# Side-chain changes in a nanobody against a MacB-like periplasmic domain

An aspartate on a strand of the target stands out at this site, where it pairs with arginines from the starting nanobody's CDR2. The target is a MacB-like periplasmic core domain-containing protein from an Acidobacteriota bacterium, and the sequence may represent one domain of it.

Target sequence: MVVKANAQVIPMSFRDMISAADTIVVAETIDSRSEWVNTGTSRAIVTRVTFRVTNTLKGLDRILMPLEFLGGTVGDTRQEVSGVPKFYLGDRAVLFVSGERTASPIVGRMQGLFPINTGPDGSEYVTLHDQRAFSTTDQIGAPILVSPVAIPTMSLAAFQDAITQLTQ

Starting nanobody (VHH) sequence: QVQLVETGGGLVQPGGSLRLSCTASGFTFSKVQMTWYRQAPGKQRELVAVINARGTRTNYTDSVRGRFTISRDNTKNMVYLQMNSLKPEDTAVYYCNVFPYNSWGQGTQVTVSS

Computed backbone of the complex, before any changes:
């Protein structure tokens, strides 16, 4: 499978991402390993990421969720693939995962990745994959997003509740 | 009580560099996202850069991408902004903040002029 470097990314609404996802989880990255694999006429780097699941919001409940992503670093060689998210040990996120075979299992390329962040009082909130803040799920995929300077955020609890309401 | 103290501002010629520092206290620094904002006279405060708690995810406003680098040292409770290739348009008071906290310190003035 070849990931198009210049493909247009169509913004996905919250509802569309929930519908497209087979699995939605709150998860932590606990392992990430890259290796060379053969692709017939060439070879490519793939990164296998293991997530520890702390809450399942849609789909099969499991403790560990291994996923595979195109790209990564092996030795001195680094392959960057546009639209394929990266995961680092200890990072937590809400993940929208598709069962369809693609270069990345995250719905909407990076759009289905919602990093979990902590405020100074210990409260948890989510952001878009690029750390931009939002306060309501209607803002996801909208042409005009709330400025990063906006104070209101989407709490992890409220985000999970919103997902659960639409998956029941 | 959250306290944030910005240092490292000054006067610099176009094309020059500055490194801003922010000392943080009153919260568990290593567990929170940190940001840099700036405010030019007569303009709204704008996000410049963001870094997650572990330092593994960063983002920048488009006007500084490639020129500014946010970093952090969780052992010293410090966040930094390395500013290279400075332009007159970068002139502003720079603030660090623990997002999404809504209280601000004094900031540090950066002036870029010949």

All structures and outcomes here are computed predictions, plausible but untested by experiment.

Of the binder's three variable loops, CDR1 initially meets target Gly119, Pro120 and Gln131. CDR2 lies along target Lys86 to Asp91 and reaches Asp130 and Gln131, while CDR3 covers Pro120, Tyr125, Ala133 and Thr153. Each trial modifies the best design so far, called the parent sequence, and is compared with it.

## 1. N52S + V98I

Combining N52S in CDR2 with V98I in CDR3 leaves the ranking about the same. Binder Asn52 only grazes target Asn117 and Gln131, and serine keeps a marginal contact with Gln131. Isoleucine rests against target Pro120 just as valine does. The interface changes little, and neither change is kept.

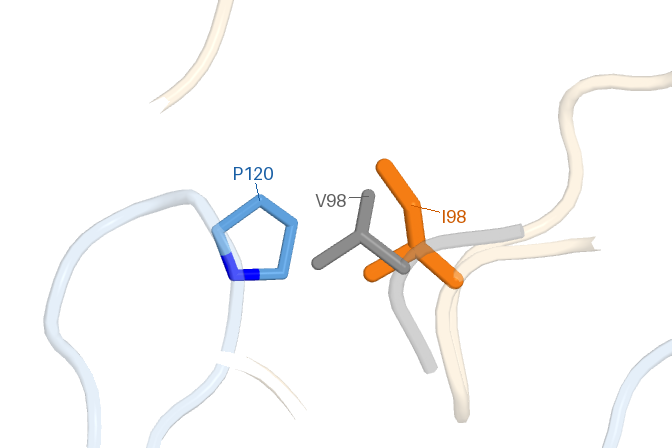
V98I beside target Pro120, with the old side chain in gray, the new one in orange and the target in blue. These views use one predicted model apiece and draw its polar contacts as dashes; some don't hold up in repeat predictions, and the text doesn't count them.

## 2. F27G + P100D

With F27G in CDR1 and P100D in CDR3, the design is predicted to bind far worse. In the parent sequence, Phe27 lies against target Pro120, and Pro100 against target Tyr125 and Thr153. The variant cannot be placed reliably on the target. Losing an aromatic ring and putting a charge in place of a nonpolar contact could each be costly, but their effects are not separated.

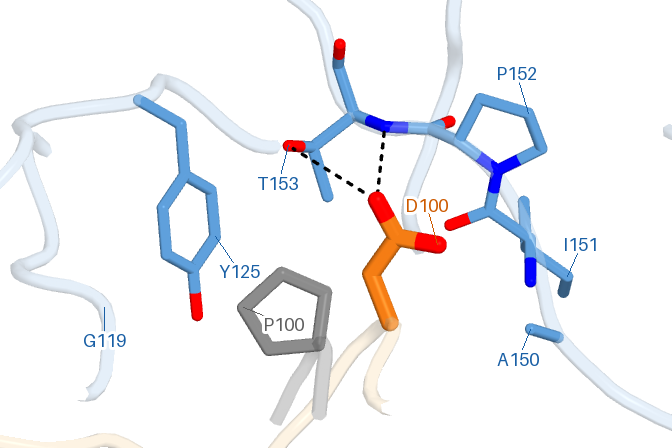
P100D with target Gly119, Tyr125 and Ala150 to Thr153.

## 3. Y101D

The CDR3 change Y101D ranks better. Binder Tyr101 leans on target Pro120, whereas aspartate only brushes Pro120 and Ala150. Contacts appear in the binder's framework, from Val2 to target Pro120 and from Arg45 to target Pro148. Since the aspartate forms no salt bridge, the benefit may come from the nanobody settling differently without the bulky ring. Y101D enters the parent sequence.

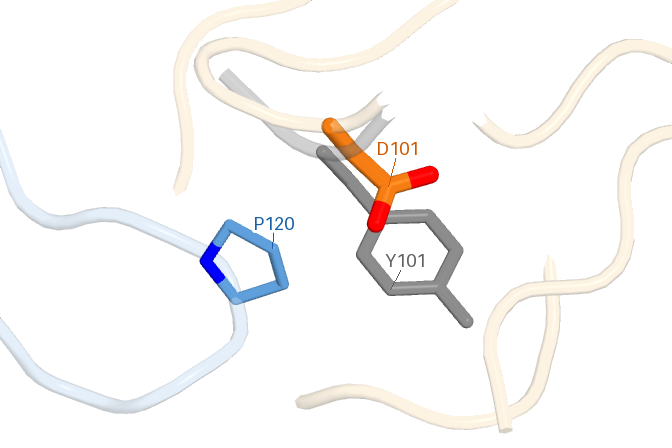
Y101D beside target Pro120.

## 4. V32A

The predicted effect of V32A in CDR1 is neutral. Valine contacts target Gly119, while the shorter alanine just reaches Thr118. Binder Tyr37, Gln44 and Arg45 lose contact with target Pro148, but binder Thr56 gains a hydrogen bond to target Asp91, and binder Arg57 meets target Pro115. These shifts may offset one another, and Val32 stays.

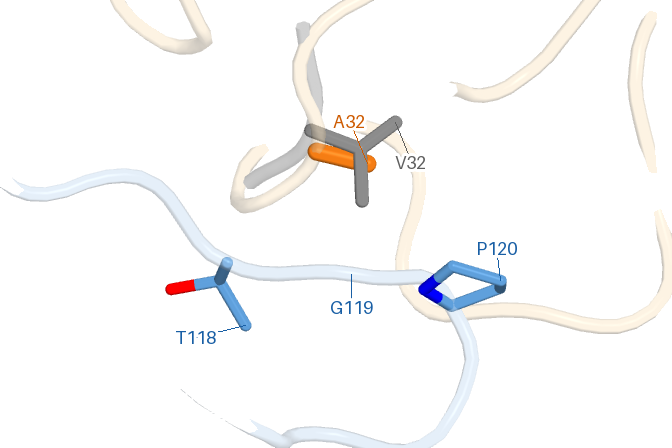
V32A with target Thr118, Gly119 and Pro120.

## 5. P100A

P100A in CDR3 ranks about level with the parent sequence. Proline's packing against target Tyr125 and Thr153 gives way to light contact with Ala150, Ile151 and Thr153. Binder Phe99 picks up target Thr127, while some contacts with target Pro120 and Pro148 disappear. The proline ring thus seems dispensable, although the change is not carried forward.

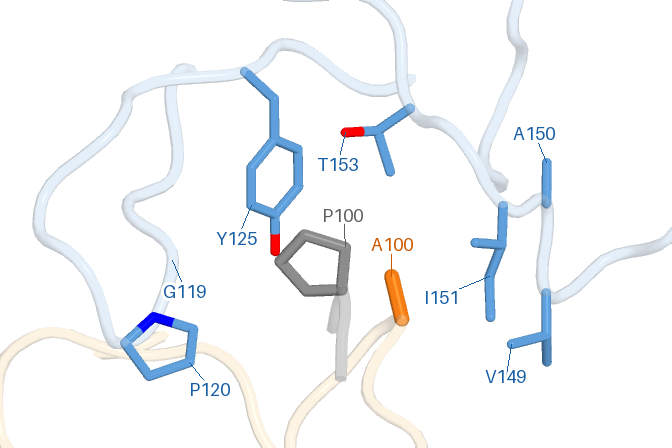
P100A among target residues including Tyr125, Ala150, Ile151 and Thr153.

## 6. R57Y + N59K

The CDR2 variant R57Y + N59K is expected to be a much weaker binder. In the parent sequence, Arg57 forms a salt bridge with target Asp91, hydrogen-bonds to the Lys86 backbone and lies against Gln131. Binder Asn59 bonds to the backbone of target Asp130. No dependable bound arrangement emerges for the variant. Tyrosine lacks arginine's charge and lysine lacks asparagine's short amide, so either change could be responsible.

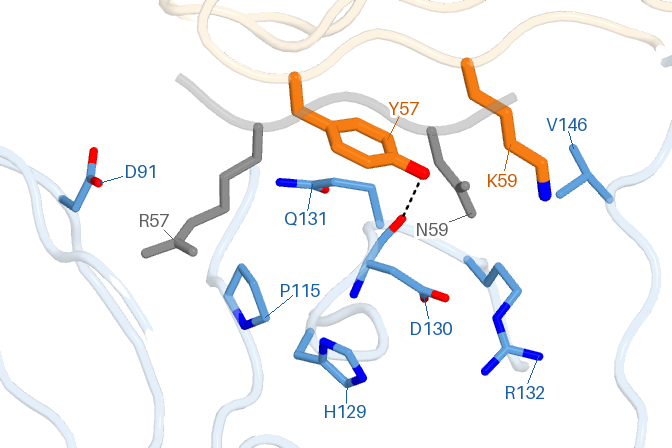
R57Y + N59K among target residues including Asp91, Pro115, Asp130 and Gln131.

## 7. R54K + N59V

R54K + N59V, also in CDR2, ranks far worse. Binder Arg54 ordinarily pairs with target Asp91 and both touches Gly90 and hydrogen-bonds to its backbone. The variant's position on the target is too uncertain to assign contacts. Lysine preserves the charge at position 54, whereas valine's side chain cannot replace the bond from binder Asn59 to target Asp130. That loss is a plausible cause, though not an isolated one.

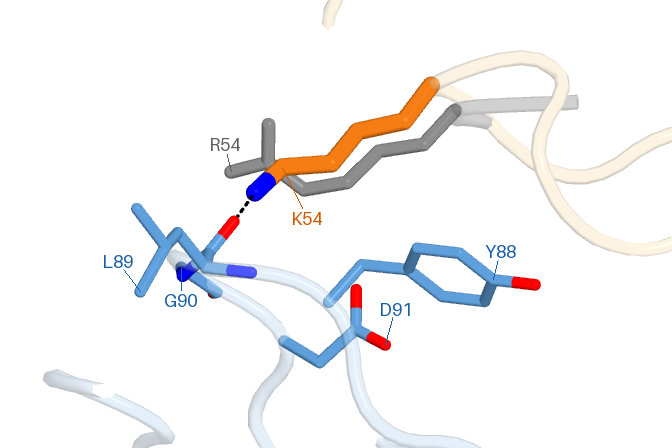
R54K with target Tyr88, Leu89, Gly90 and Asp91.

## 8. V50L

With V50L in CDR2, predicted binding is essentially unchanged. Valine and leucine both sit against target Gln131, suggesting room for a slightly larger aliphatic group but no reward for it. The parent sequence keeps Val50.

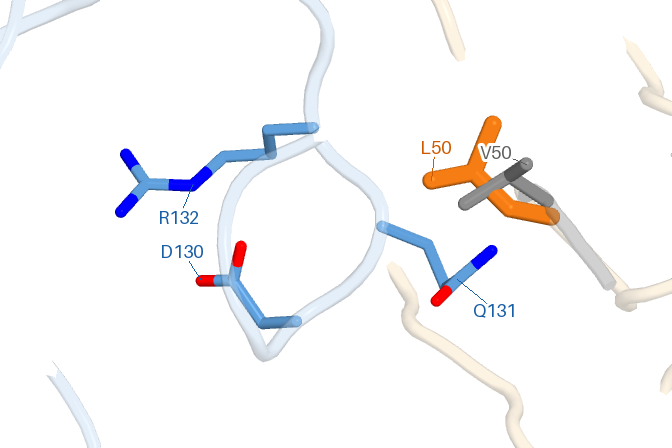
V50L with target Asp130, Gln131 and Arg132.

## 9. V50E

At the same position, V50E has a strongly negative predicted effect. Valine offers target Gln131 a nonpolar surface, while the glutamate variant yields no reliable complex. A carboxylate here may be costly to shield from water, or may be repelled by nearby target Asp130.

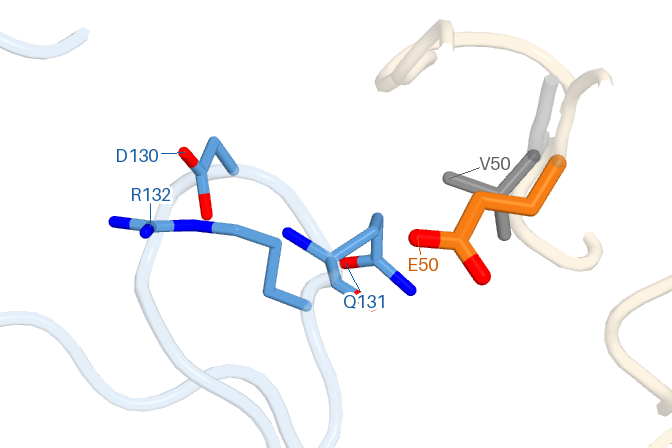
V50E with target Asp130, Gln131 and Arg132.

## 10. R54Y

R54Y in CDR2 is predicted to bind about as well as the parent sequence. Tyrosine stays against target Gly90 but gives up the backbone hydrogen bond and the Asp91 salt bridge, and binder Arg45 leaves target Pro148. A charge at position 54 therefore appears optional. This points toward N59V as the problem in trial 7, although lysine need not behave like tyrosine. Arg54 is retained.

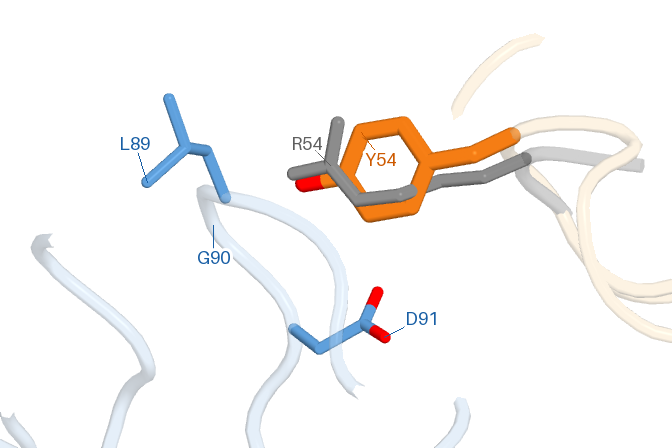
R54Y with target Leu89, Gly90 and Asp91.

## 11. Q33V

The CDR1 variant Q33V is expected to be a stronger binder. Glutamine hydrogen-bonds to target Gln131, whereas valine fits against target Asn117. Binder Arg57 gains contact with target Pro115, while binder Val2 and Val32 lose target Pro120 and Gly119, respectively. A compact nonpolar group may suit this spot better than a flexible amide, whose hydrogen bond must repay the cost of leaving water. Q33V joins Y101D in the parent sequence.

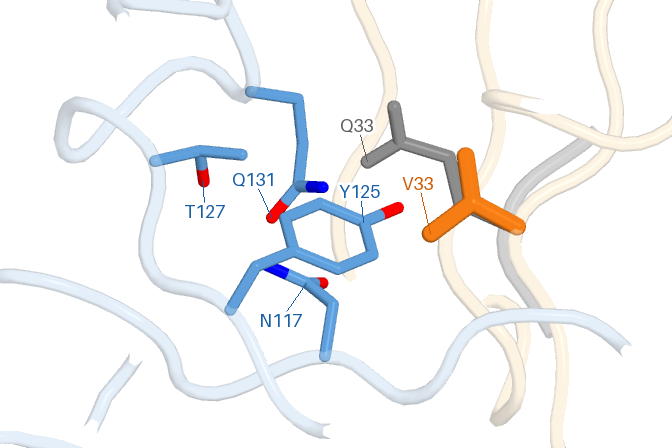
Q33V with target Asn117, Tyr125, Thr127 and Gln131.

## 12. V50I + T56F

Together, V50I and T56F in CDR2 make no appreciable difference to the ranking. Isoleucine preserves valine's contact with target Gln131. Phenylalanine keeps threonine's contact with target Tyr88 and extends to Asp91. The added nonpolar bulk brings no evident benefit, and neither change is adopted.

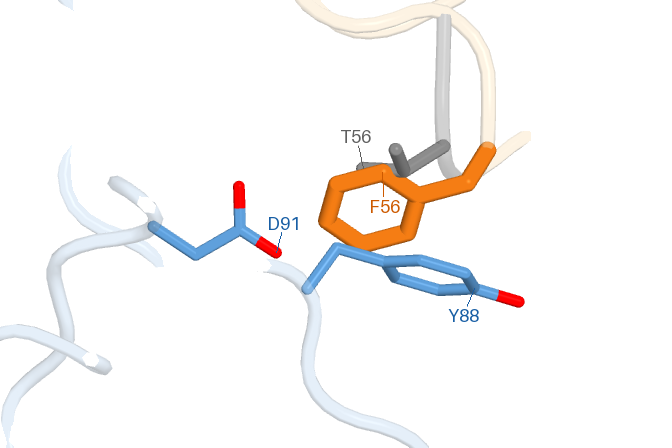
T56F with target Tyr88 and Asp91.

## 13. P100G

The predicted effect of P100G in CDR3 is negative. Proline's contacts with target Tyr125 and Thr153 vanish, leaving glycine in faint contact with Ile151. Alanine also loses close packing yet is tolerated, so the penalty may reflect glycine's greater backbone flexibility or the absence of even a methyl group.

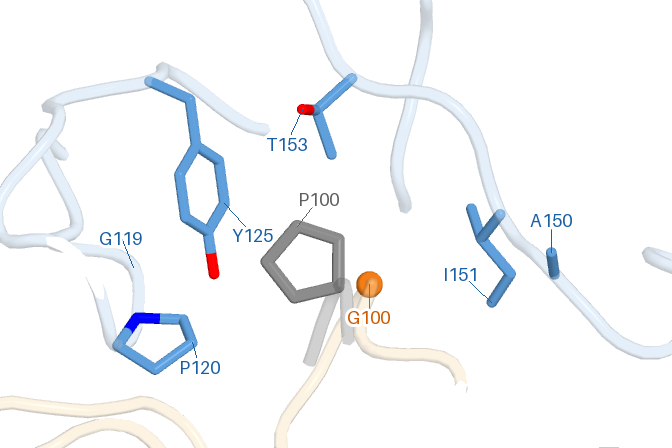
P100G among target residues including Tyr125, Ile151 and Thr153.

## 14. R57E

Reversing a CDR2 charge with R57E gives a design that ranks far worse. The salt bridge to target Asp91, the bond to the Lys86 backbone and the packing against Pro115 are lost, and glutamate only skims His129 and Gln131. Binder Asn59 also loses its packing against target Asp130. New contacts with target Tyr88 and Pro120 do not compensate. Repulsion from Asp91 probably adds to the cost.

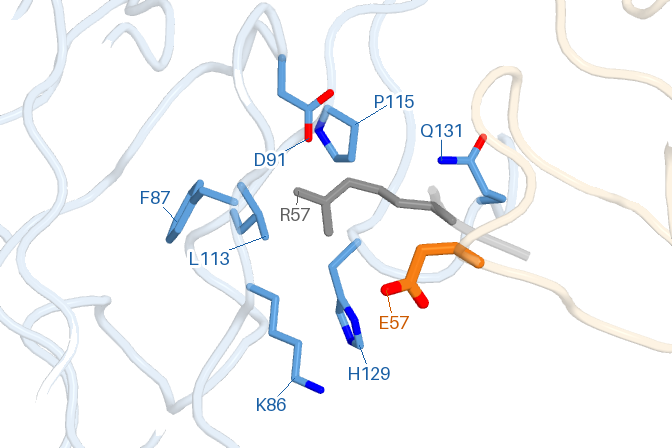
R57E among target residues including Lys86, Asp91, Pro115, His129 and Gln131.

## 15. R57K

R57K, which keeps the positive charge, is predicted to bind worse. Lysine makes only glancing contact with target Lys86, Leu113 and Gln131, reproducing neither the salt bridge nor the backbone bond, although binder Val2 and Asp101 gain contact with target Pro120. The penalty is smaller than for glutamate, but charge alone seems insufficient. Arginine's reach and branched guanidinium group probably let it engage target Asp91 and Lys86 at once.

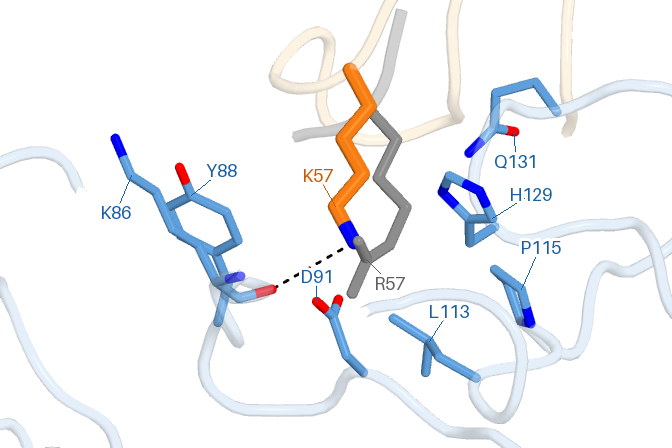
R57K among target residues including Lys86, Asp91, Leu113 and Gln131.

## 16. P100H

With P100H in CDR3, the nanobody is expected to be a much weaker binder. Like proline, histidine lies against target Tyr125, and it also hydrogen-bonds to Thr153, while binder Asp101 gains contact with target Pro120. These contacts do not explain the result. One possibility is that the larger ring strains the loop's fit.

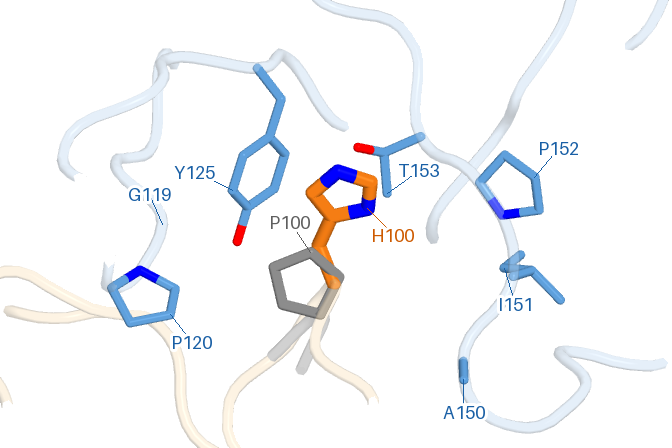
P100H among target residues including Pro120, Tyr125 and Thr153.

## 17. F99Q + P100S

The adjacent CDR3 changes F99Q + P100S rank far better. Binder Phe99 contacts target Tyr125, Ala133, Ile151 and Thr153. Glutamine stays against Tyr125 and Ala133 and adds hydrogen bonds to Tyr125 and the Gln131 backbone. Serine trades proline's packing for a hydrogen bond to the backbone of target Ile151. Binder Val2 and Val32 regain target Pro120 and Gly119, while binder Arg57 leaves target Pro115.

This patch apparently offers polar partners that phenylalanine and proline side chains cannot use. Neither change can be credited alone, and both enter the parent sequence.

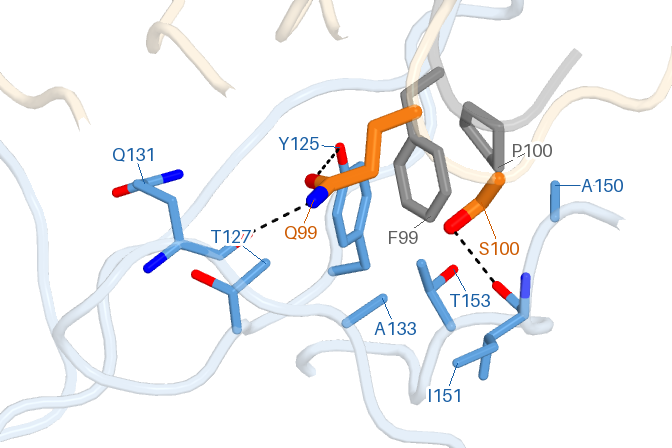
F99Q + P100S among target residues including Tyr125, Gln131, Ala133 and Ile151.

## 18. V33Q

V33Q restores the original CDR1 residue, and its predicted effect is strongly negative. Glutamine recovers its hydrogen bond to target Gln131 in place of valine's contact with Asn117. Binder Val32 loses target Gly119, and binder Gln99 loses its hydrogen bond to target Tyr125. The result agrees with trial 11, and its larger size suggests that glutamines at positions 33 and 99 interfere with each other near target Gln131. Val33 stays.

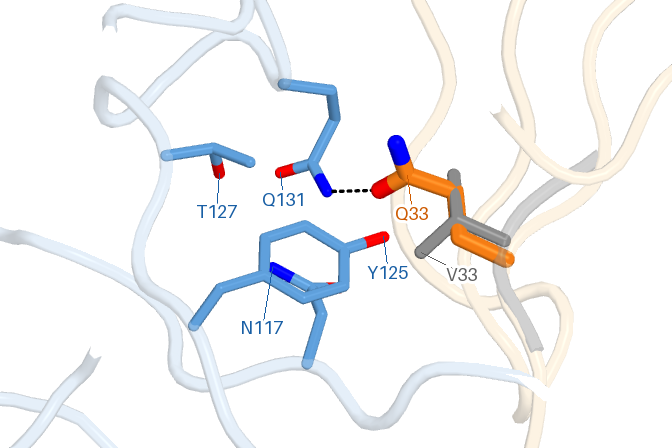
V33Q with target Asn117, Tyr125, Thr127 and Gln131.

## The final design and what the target favors

The best design comes from trial 17 and carries Q33V + F99Q + P100S + Y101D. It ranks far better than the starting nanobody, and its interface is predicted with confidence.

Final sequence: QVQLVETGGGLVQPGGSLRLSCTASGFTFSKVVMTWYRQAPGKQRELVAVINARGTRTNYTDSVRGRFTISRDNTKNMVYLQMNSLKPEDTAVYYCNVQSDNSWGQGTQVTVSS

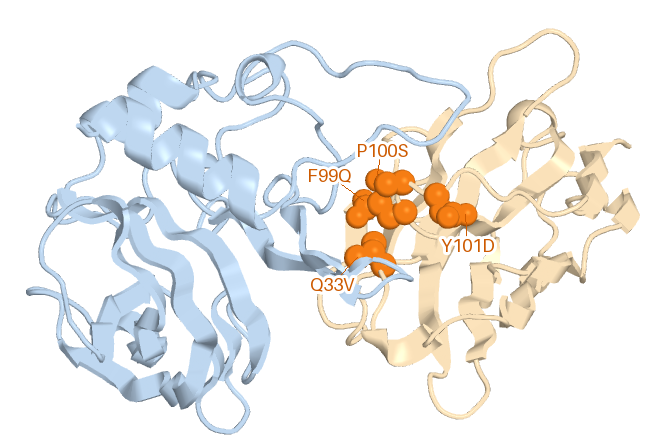
The final complex, with the target in pale blue, the binder in pale orange and side chains that differ from the start as orange spheres.

In CDR2, the predictions favor arginine at position 57, spanning target Asp91 and the Lys86 backbone. They also support keeping Asn59 against target Asp130, although it is only ever changed alongside another residue. Position 54 accepts arginine or tyrosine, and position 50 suits an aliphatic side chain against target Gln131.

In CDR1 and CDR3, they favor a compact valine at 33 against target Asn117, together with Gln99 and Ser100, which hydrogen-bond to target Tyr125 and the backbones of Gln131 and Ile151. Aspartate is preferred to tyrosine at 101 despite making little direct contact. Binder Val2, Phe27 and Val98 supply nonpolar cover for target Pro120.

The predictions argue against glutamate at 50, glutamate or lysine at 57, glycine or histidine at 100, and glutamine at 33. Extra bulk or an extra hydrogen bond is not enough by itself: the favored binder keeps its CDR2 arginine, stays compact at 33 and 100, and places CDR3 polar groups within reach of the target's backbone.